Client: What stands out on this target is a tyrosine exposed on a helix, with several binder side chains crowded around it. The target is the epsilon subunit of DNA-directed RNA polymerase from Staphylococcaceae, possibly only one domain of it, and the binder is a nanobody. I'd like to go through some changes to the binder one at a time. Numbering runs sequentially along each chain.

Target sequence: MAIFKVFFQEVNNKRIIRETTRTRYFEANSESEVRVALKGEDYNIEFVQELSPEHLQYEEANNPDYKVENV

Starting binder sequence: QVQLQESGGGLVQPGGSLRLSCAASGDLSSINSVGWYRQAPGHQRELVAVKYSNGNIRYTESVKGRFTISRDNARKMVYLQMNSLKPEDTAVYYCNAFRVRRVGLPEYVESYWGQGTQVTVSS

Predicted structure:
């Protein structure tokens, strides 16, 4: 299991409706599991980044929107 | 870029104290956190203490009240004062410096580690 930071934009019918990049965090076994879990969401996924322990520690301490979700 | 070297480890009896030092060299500007991690045989490396650039400090629960992290920016030193040592504190202790750059995707991280210093708490 690892923690992934997902960078995405909101879309409607595959058109970007909010240009601001948003982030969500997932615990999963792979990037593929994260992408499958998000298949039904209206997102343009820009990047999925696996976090090292020290990177994760920093996100938790310094991102007020930090919340890990399970796939 | 950044180089870290730990010192101050050794053998100590239960209840004793040690002070670990971490000498840093290279470009330390905009480092987001400095810290200490430890790894015992058969275990994963775990956080011990971290100090963030905003001044906040976090300790793992098992060392809270016994260990103190401090930083001397002028001397480029990070310290871990360890008091009331217990056998379960036996591990290799690593100094860490961490930076994240949020300029593009992926976020660019720099994580620097020393080679470690052994701390052994035994009678």
């Amino acid at each position: 299991m690892a923690i992934f930071k997902v960078f995405f934009q909101e879309v409607n019918n595959k058109r970007i409706i909010r240009e601001t990049t948003r982030t969500r965090y997932f615990e999963a076994n792979s990037e593929s599991e994260v992408r499958v879990a998000l298949k039904g969401e209206d997102y343009n996924i820009e990047f999925v980044q696996e976090l090292s322990p020290e990177h994760l520690q920093y996100e938790e301490a310094n991102n007020p929107d930090y919340k890990v979700e399970n796939v | 870029q950044v180089q870290l070297q730990e010192s101050g480890g050794g053998l100590v009896q239960p209840g004793g104290s040690l002070r670990l030092s971490c000498a840093a060299s290279g470009d330390l500007s905009s480092i987001n956190s400095v810290g200490w991690y430890r790894q015992a045989p058969g275990h994963q490396r775990e956080l011990v203490a971290v100090k963030y650039s905003n001044g906040n400090i976090r300790y793992t629960e098992s060392v809270k009240g016994r260990f103190t992290i401090s930083r001397d920016n002028a001397r480029k030193m990070v310290y871990l004062q360890m008091n009331s040592l217990k056998p379960e504190d036996t591990a290799v202790y690593y100094c860490n410096a961490f930076r994240v750059r949020r300029v593009g995707l992926p976020e660019y991280v720099e994580s620097y580690w020393g080679q470690g210093t052994q701390v052994t708490v035994s009678s």

Consultant: That tyrosine is the target's Y58. In the starting model, the binder's N32, Y52, F98 and V100 all lie against it. A second patch forms where the binder's L105, P106 and E107 meet the target's strands, around K5, F7, F47 and Q49. Every structure and every outcome we discuss is computed; none has been measured in a lab. The starting design is our first reference, and a variant replaces it only if it is predicted to bind better.

Client: Start with N32Y/F98A, one swap in CDR1 and one in CDR3. Real talk, is the pair bad news for predicted binding?

Consultant: Yes, predicted binding suffers, so the reference stays. N32 hydrogen-bonds to the target's Y58 and rests against it, while F98 covers the target's E54, H55 and Y58. The model gives no reliable placement for either new side chain. Alanine is much smaller than phenylalanine, so lost coverage is a plausible cause, but the two swaps can't be separated here.

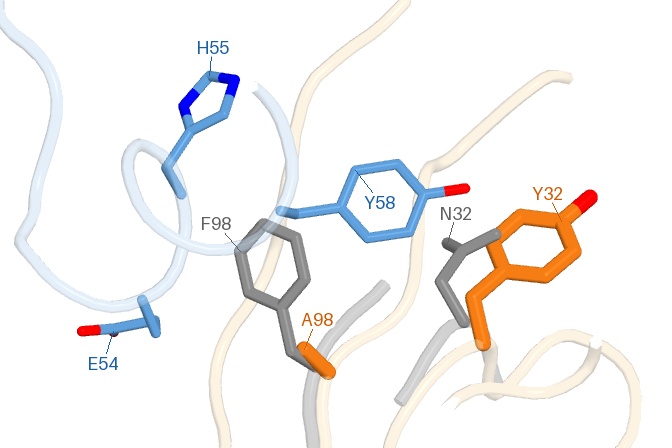
Close-up of N32Y/F98A laid onto the earlier design's pose, with old side chains gray, new ones orange and the target's E54, H55 and Y58 blue. The close-ups each come from a single predicted structure, whose polar contacts are dashed; the text counts only contacts that most of the models share.

Client: Now Y52R in CDR2. Say what it does to the predicted interaction with the target.

Consultant: It tightens the predicted interaction, and Y52R joins the reference. Y52 hydrogen-bonds to the target's Q57 and packs against Y58 and A61. R52 instead reaches N62 near the helix end, where its side chain hydrogen-bonds to the backbone. The whole pose shifts too: the binder's S33 gains a hydrogen bond to N62, L47 settles on A61, and R58 gives up its salt bridge with E60 for a hydrogen bond to that residue's backbone. F98 also leaves E54 and H55. Arginine's long polar side chain probably suits the helix end, though the shift may matter as much as the new contact.

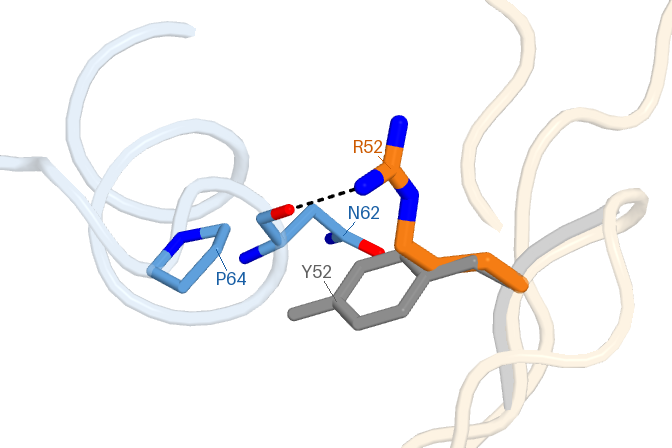
Close-up of Y52R, with the old binder laid onto the new pose and the target's N62 and P64 drawn.

Client: Assume S111H were introduced, near the end of CDR3. Is binding to the target predicted to drop?

Consultant: Yes, it's predicted to drop sharply, and the reference is unchanged. S111 holds the target's E54 in two ways, with a hydrogen bond from its backbone and another from its side chain, and it sits snugly against that residue. The model can't place H111 with any certainty. Histidine is much bulkier than serine, so crowding is a reasonable guess.

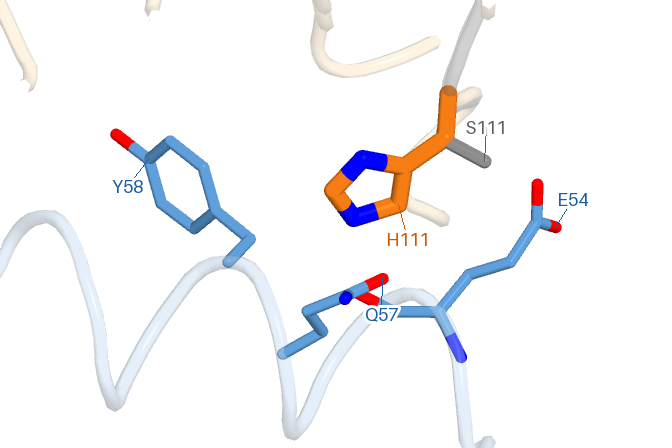
Close-up of S111H laid onto the earlier design's pose, with the target's E54, Q57 and Y58 drawn.

Client: What about S111D, which is closer to serine in size? Does it favour predicted binding or disfavour it?

Consultant: It disfavours it, again by a large margin, so S111 stays. The same contacts with the target's E54 are at stake, and the aspartate has no trustworthy position in the model. Here charge is the likelier problem: aspartate and glutamate are both negative and should repel each other.

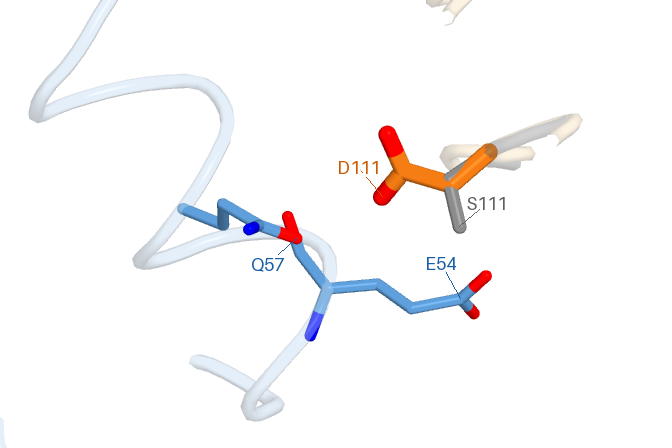
Close-up of S111D laid onto the earlier design's pose, with the target's E54 and Q57 drawn.

Client: Next is V50G/F98Y, joining a CDR2 swap to a CDR3 one. Real talk, is it bad news for predicted binding?

Consultant: Yes, predicted binding suffers badly, and neither swap is kept. In the reference, V50 only grazes the target's A61 and N62, whereas F98 packs against Q57 and Y58. Neither replacement is modelled with confidence. Glycine removes a side chain and tyrosine adds a polar hydroxyl, but the result doesn't show which of these does the harm.

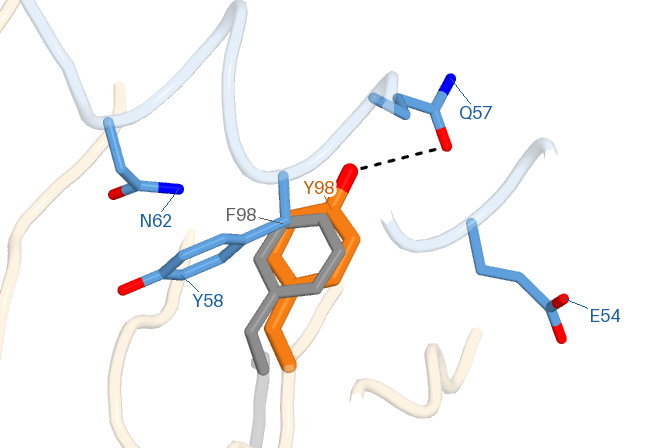
Close-up of the F98Y swap, with the target's E54, Q57, Y58 and N62 drawn.

Client: Take F98K by itself, then. Say what it does to the predicted interaction.

Consultant: It loosens the predicted interaction severely, so F98 remains. This variant tests the position alone. The phenylalanine lies against the target's Q57 and Y58, and the lysine has no dependable pose there. The likely reason is that a flexible, charged chain can't replace a flat aromatic ring against Y58.

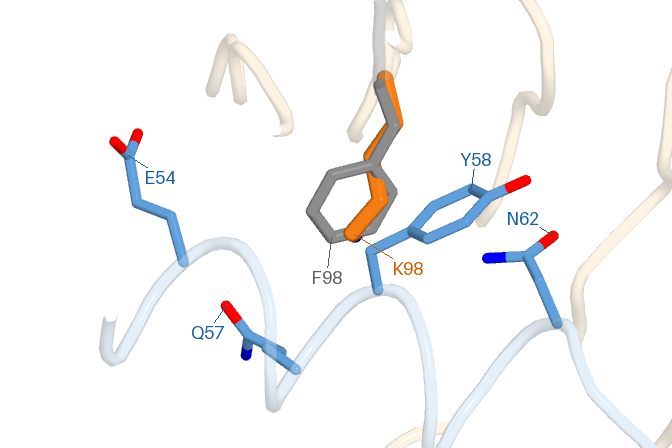
Close-up of F98K laid onto the earlier design's pose, with the target's E54, Q57, Y58 and N62 drawn.

Client: Assume V109Y were introduced, still in CDR3. Is binding predicted to drop?

Consultant: Yes, a large drop is predicted, and V109 is retained. The valine packs against the target's H55 and Y58. Tyrosine could in principle offer more surface to both, yet the model finds no settled place for it. It is probably too large for the space valine occupies.

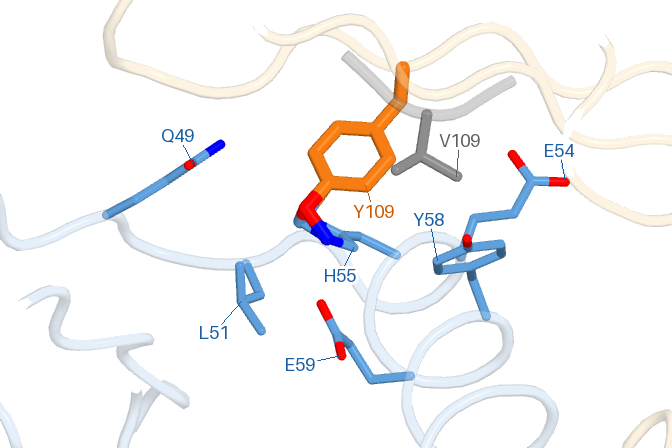
Close-up of V109Y, with the target's Q49, L51, E54, H55, Y58 and E59 drawn.

Client: And in the other direction, V109A. Does it favour predicted binding or disfavour it?

Consultant: It disfavours it, also heavily, and the reference holds. Alanine keeps the greasy character but has less bulk to set against the target's H55 and Y58, and its pose is uncertain. Taken with V109Y, this suggests that a side chain of about valine's size fits best.

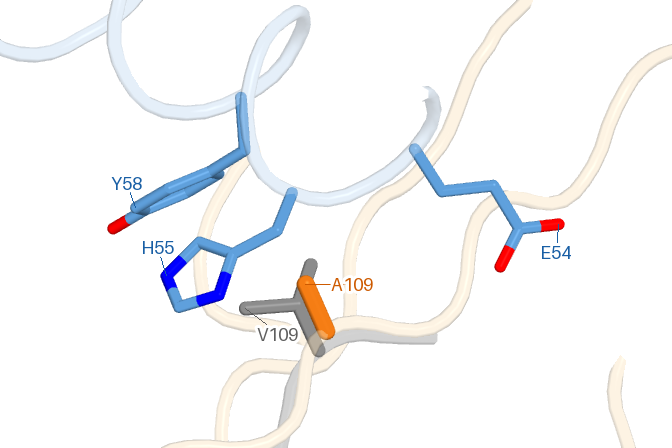
Close-up of V109A, with the target's E54, H55 and Y58 drawn.

Client: Back to CDR1 with N32F alone. Real talk, is it bad news for predicted binding?

Consultant: Yes, predicted binding suffers, though less severely than with the last few variants, and N32 stays. The asparagine hydrogen-bonds to the target's Y58 and packs against it. F32 does little more than brush that tyrosine. Phenylalanine can't form the side-chain hydrogen bond, which probably accounts for part of the loss.

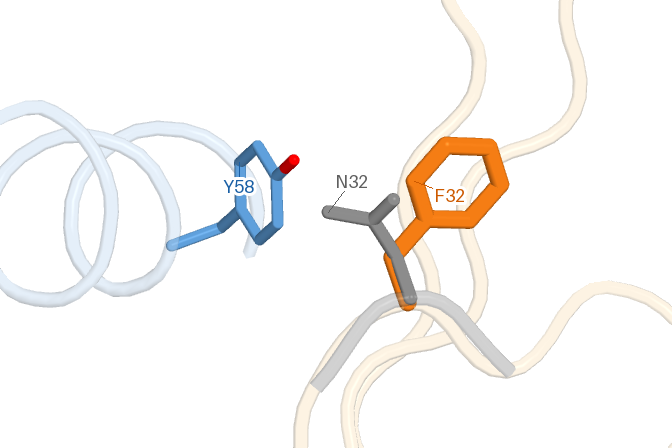
Close-up of N32F, with the target's Y58 drawn.

Client: Now E107G, over on the strand side of the site. Say what it does to the predicted interaction.

Consultant: It loosens the predicted interaction greatly, so E107 is kept. This glutamate does several jobs: a salt bridge with the target's K5, a hydrogen bond to H55, packing against F7 and H55, and a backbone hydrogen bond to Q49. It does all this despite sitting near the target's E59, which is also negative. Glycine has no side chain to provide the charge or the packing, and the model can't place the residue reliably.

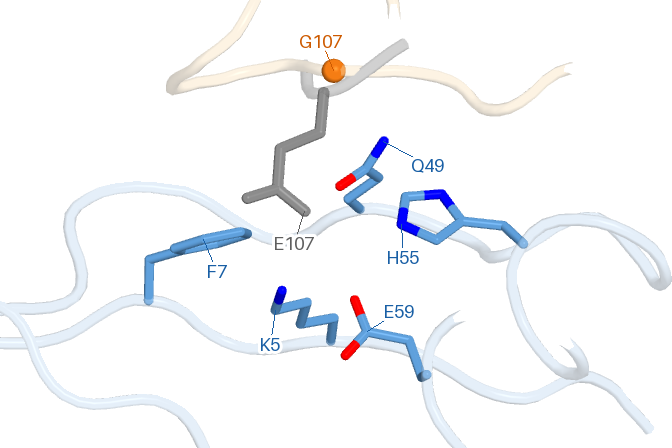
Close-up of E107G, with the target's K5, F7, Q49, H55 and E59 drawn.

Client: Assume S33L were introduced in CDR1. Is binding to the target predicted to drop?

Consultant: No, it's predicted to rise, and S33L joins Y52R in the reference. S33 has a single hydrogen bond to the target's N62. L33 gives that up but packs across Y58, A61 and N62. Nearby, the binder's V50 now touches A61 and R52 gains a hydrogen bond to the N62 side chain, while N32 no longer packs against Y58. The gain probably comes from the larger greasy surface covering this end of the helix.

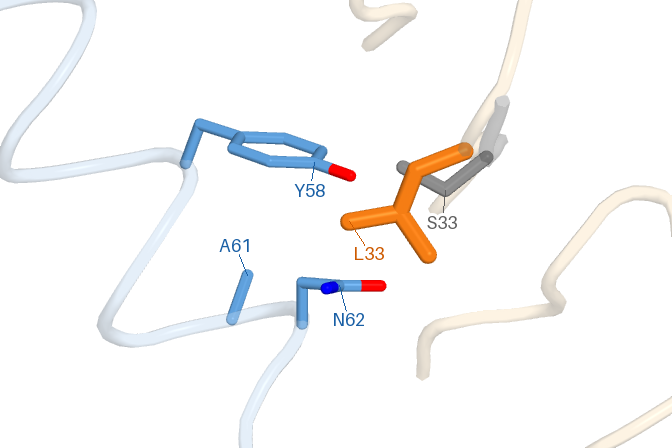
Close-up of S33L, with the target's Y58, A61 and N62 drawn.

Client: Next, N56S in CDR2. Does it favour predicted binding or disfavour it?

Consultant: Neither, it seems: the prediction is about level, and N56 stays. Neither the asparagine nor the serine makes a steady contact with the target, which fits the flat result.

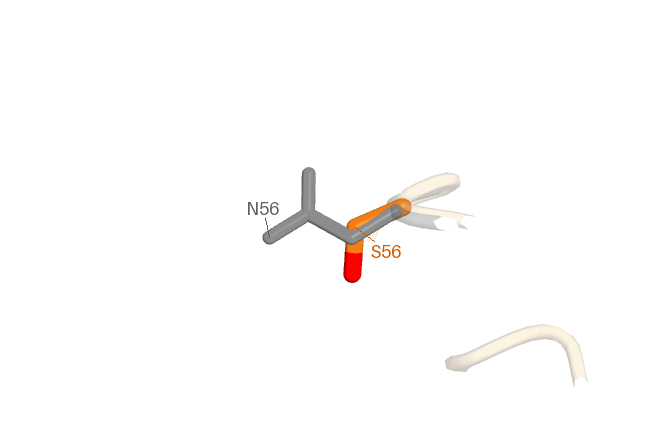
Close-up of N56S, with no target residue near enough to be drawn.

Client: R99E reverses a charge in CDR3. Real talk, is it bad news for predicted binding?

Consultant: No, it's neutral news, and the reference doesn't change. Neither R99 nor E99 has a lasting contact with the target, so the reversed charge appears to have little to act on. The binder's V50 does lose its packing on the target's A61, with no clear predicted cost.

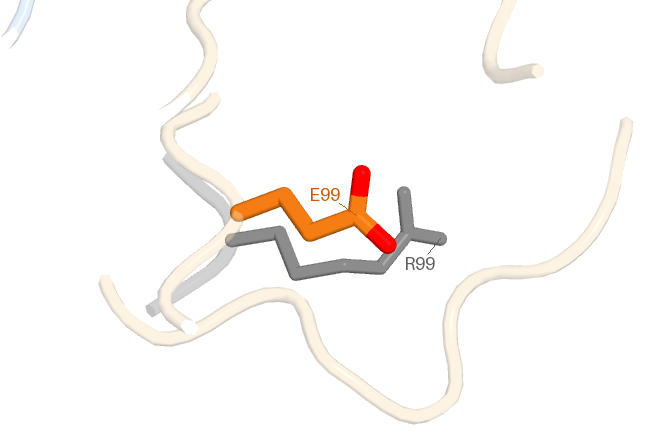
Close-up of R99E, with no target residue near enough to be drawn.

Client: Try E107K/S111Y, two CDR3 swaps together. Say what the pair does to the predicted interaction.

Consultant: It loosens the predicted interaction drastically, and both original residues stay. E107 has its salt bridge with the target's K5, and S111 has its hydrogen bonds to E54. Neither new side chain gets a convincing pose. Lysine would bring a positive charge towards K5, and tyrosine is far bulkier than serine. Either could be to blame, and this variant can't say which.

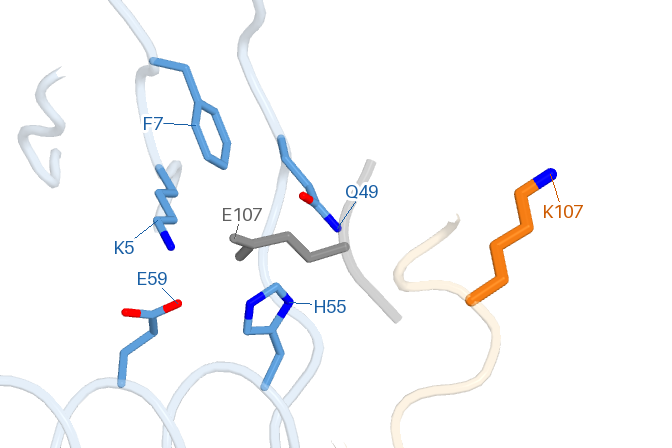
Close-up of the E107K swap laid onto the earlier design's pose, with the target's K5, F7, Q49, H55 and E59 drawn.

Client: Assume E110K were introduced, also in CDR3. Is binding predicted to drop?

Consultant: No, it's predicted to stay level, so it isn't adopted. Both E110 and K110 only skim the target's E54. Opposite charges might be expected to help here, but the contact looks too slight to matter. V50 again loses its packing on A61.

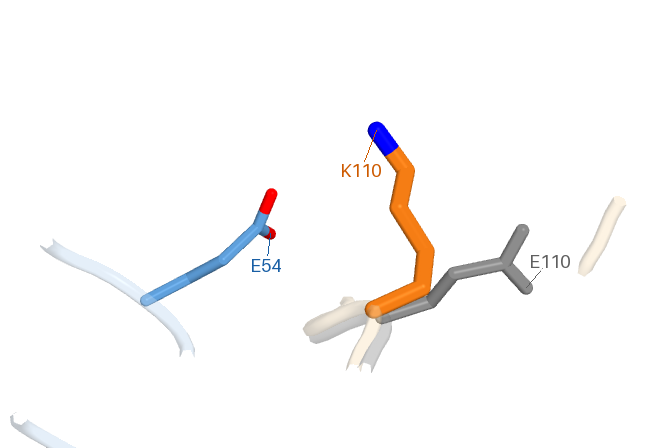
Close-up of E110K, with the target's E54 drawn.

Client: Now P106R/E110K, which pairs that swap with one beside L105. Does it favour predicted binding or disfavour it?

Consultant: It favours it strongly, and both swaps enter the reference. P106 packs against the target's F47 and Q49; R106 keeps only F47. The binder's L105 gains packing on E46, and E107 does so on H55. Since E110K alone is neutral, the gain points to P106R or to the two acting together. These modest contact changes don't fully explain so large a predicted improvement.

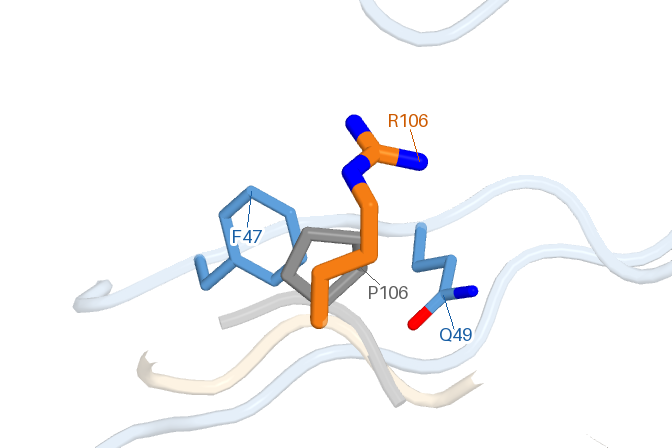
Close-up of the P106R swap, with the target's F47 and Q49 drawn.

Client: Consider R106K/E107D, which keeps both charges. Real talk, is it bad news for predicted binding?

Consultant: Yes, predicted binding suffers heavily, and the reference keeps R106 and E107. K106 still packs on the target's F47 and adds Q49. D107 keeps its backbone hydrogen bond to Q49 but loses the salt bridge with K5, the hydrogen bond to H55 and the packing on F7 and H55. L105 also leaves F7 and E46, although the binder's W113 gains Q57. Aspartate's shorter side chain is a likely contributor, but the swaps came together, so the blame isn't settled.

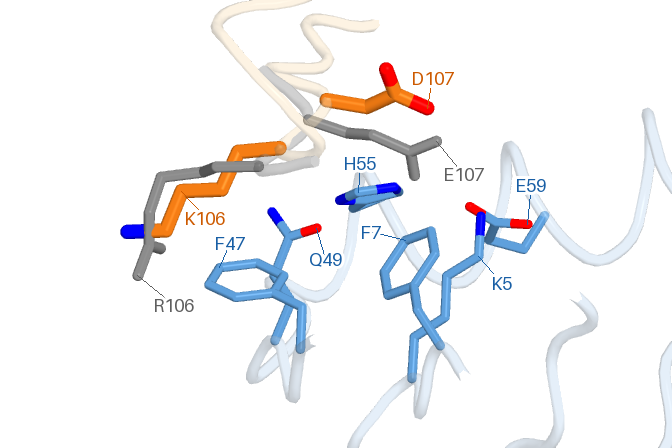
Close-up of R106K/E107D, with the target's K5, F7, F47, Q49, H55 and E59 drawn.

Client: And R102E in CDR3? Say what it does to the predicted interaction.

Consultant: Nothing notable; the predicted interaction holds, and R102 stays. In the reference this arginine only grazes the target's Y58, and E102 has no steady contact at all. With so little at stake, a level result makes sense.

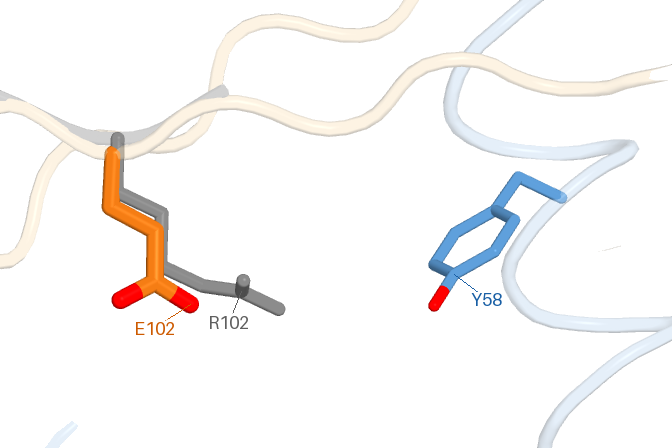
Close-up of R102E, with the target's Y58 drawn.

Client: So which design comes out on top?

Consultant: The reference carrying S33L, Y52R, P106R and E110K. It is predicted to bind far better than the starting design, and its interface is modelled with confidence. Whether it binds in reality is unknown.

Final binder sequence: QVQLQESGGGLVQPGGSLRLSCAASGDLSSINLVGWYRQAPGHQRELVAVKRSNGNIRYTESVKGRFTISRDNARKMVYLQMNSLKPEDTAVYYCNAFRVRRVGLREYVKSYWGQGTQVTVSS

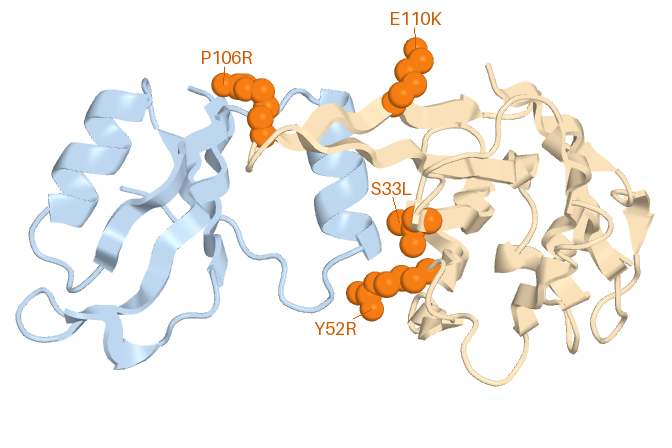
The whole final complex, with the target pale blue, the binder pale orange and the side chains that differ from the start shown as orange spheres.

Client: What does this target want from a binder?

Consultant: Around the target's Y58, the predictions favor an aromatic phenylalanine at 98 and a valine-sized greasy side chain at 109, where both larger and smaller fail. Lysine fails at 98 by itself; alanine and tyrosine were tried there only alongside other swaps. At the helix end, they favor leucine at 33 over A61 and N62, and arginine at 52 hydrogen-bonding to N62. N32 did better than phenylalanine, but that was tested before S33L changed its surroundings.

Client: And away from the tyrosine?

Consultant: Keep a small, uncharged polar residue at 111 beside the target's E54; histidine and aspartate each fail alone. Keep glutamate at 107, where it pairs with K5. Glycine fails there, and lysine and aspartate fail in company. Arginine at 106 looks favorable, with some doubt because it arrived with E110K. L105 packs on F7, E46 and F47 and V100 on Y58, but neither was varied. Avoid losing the negative charge facing K5, adding one beside E54, or crowding 109. Positions 56, 99, 102 and 110 tolerate the single swaps tried, so they offer little leverage on predicted binding.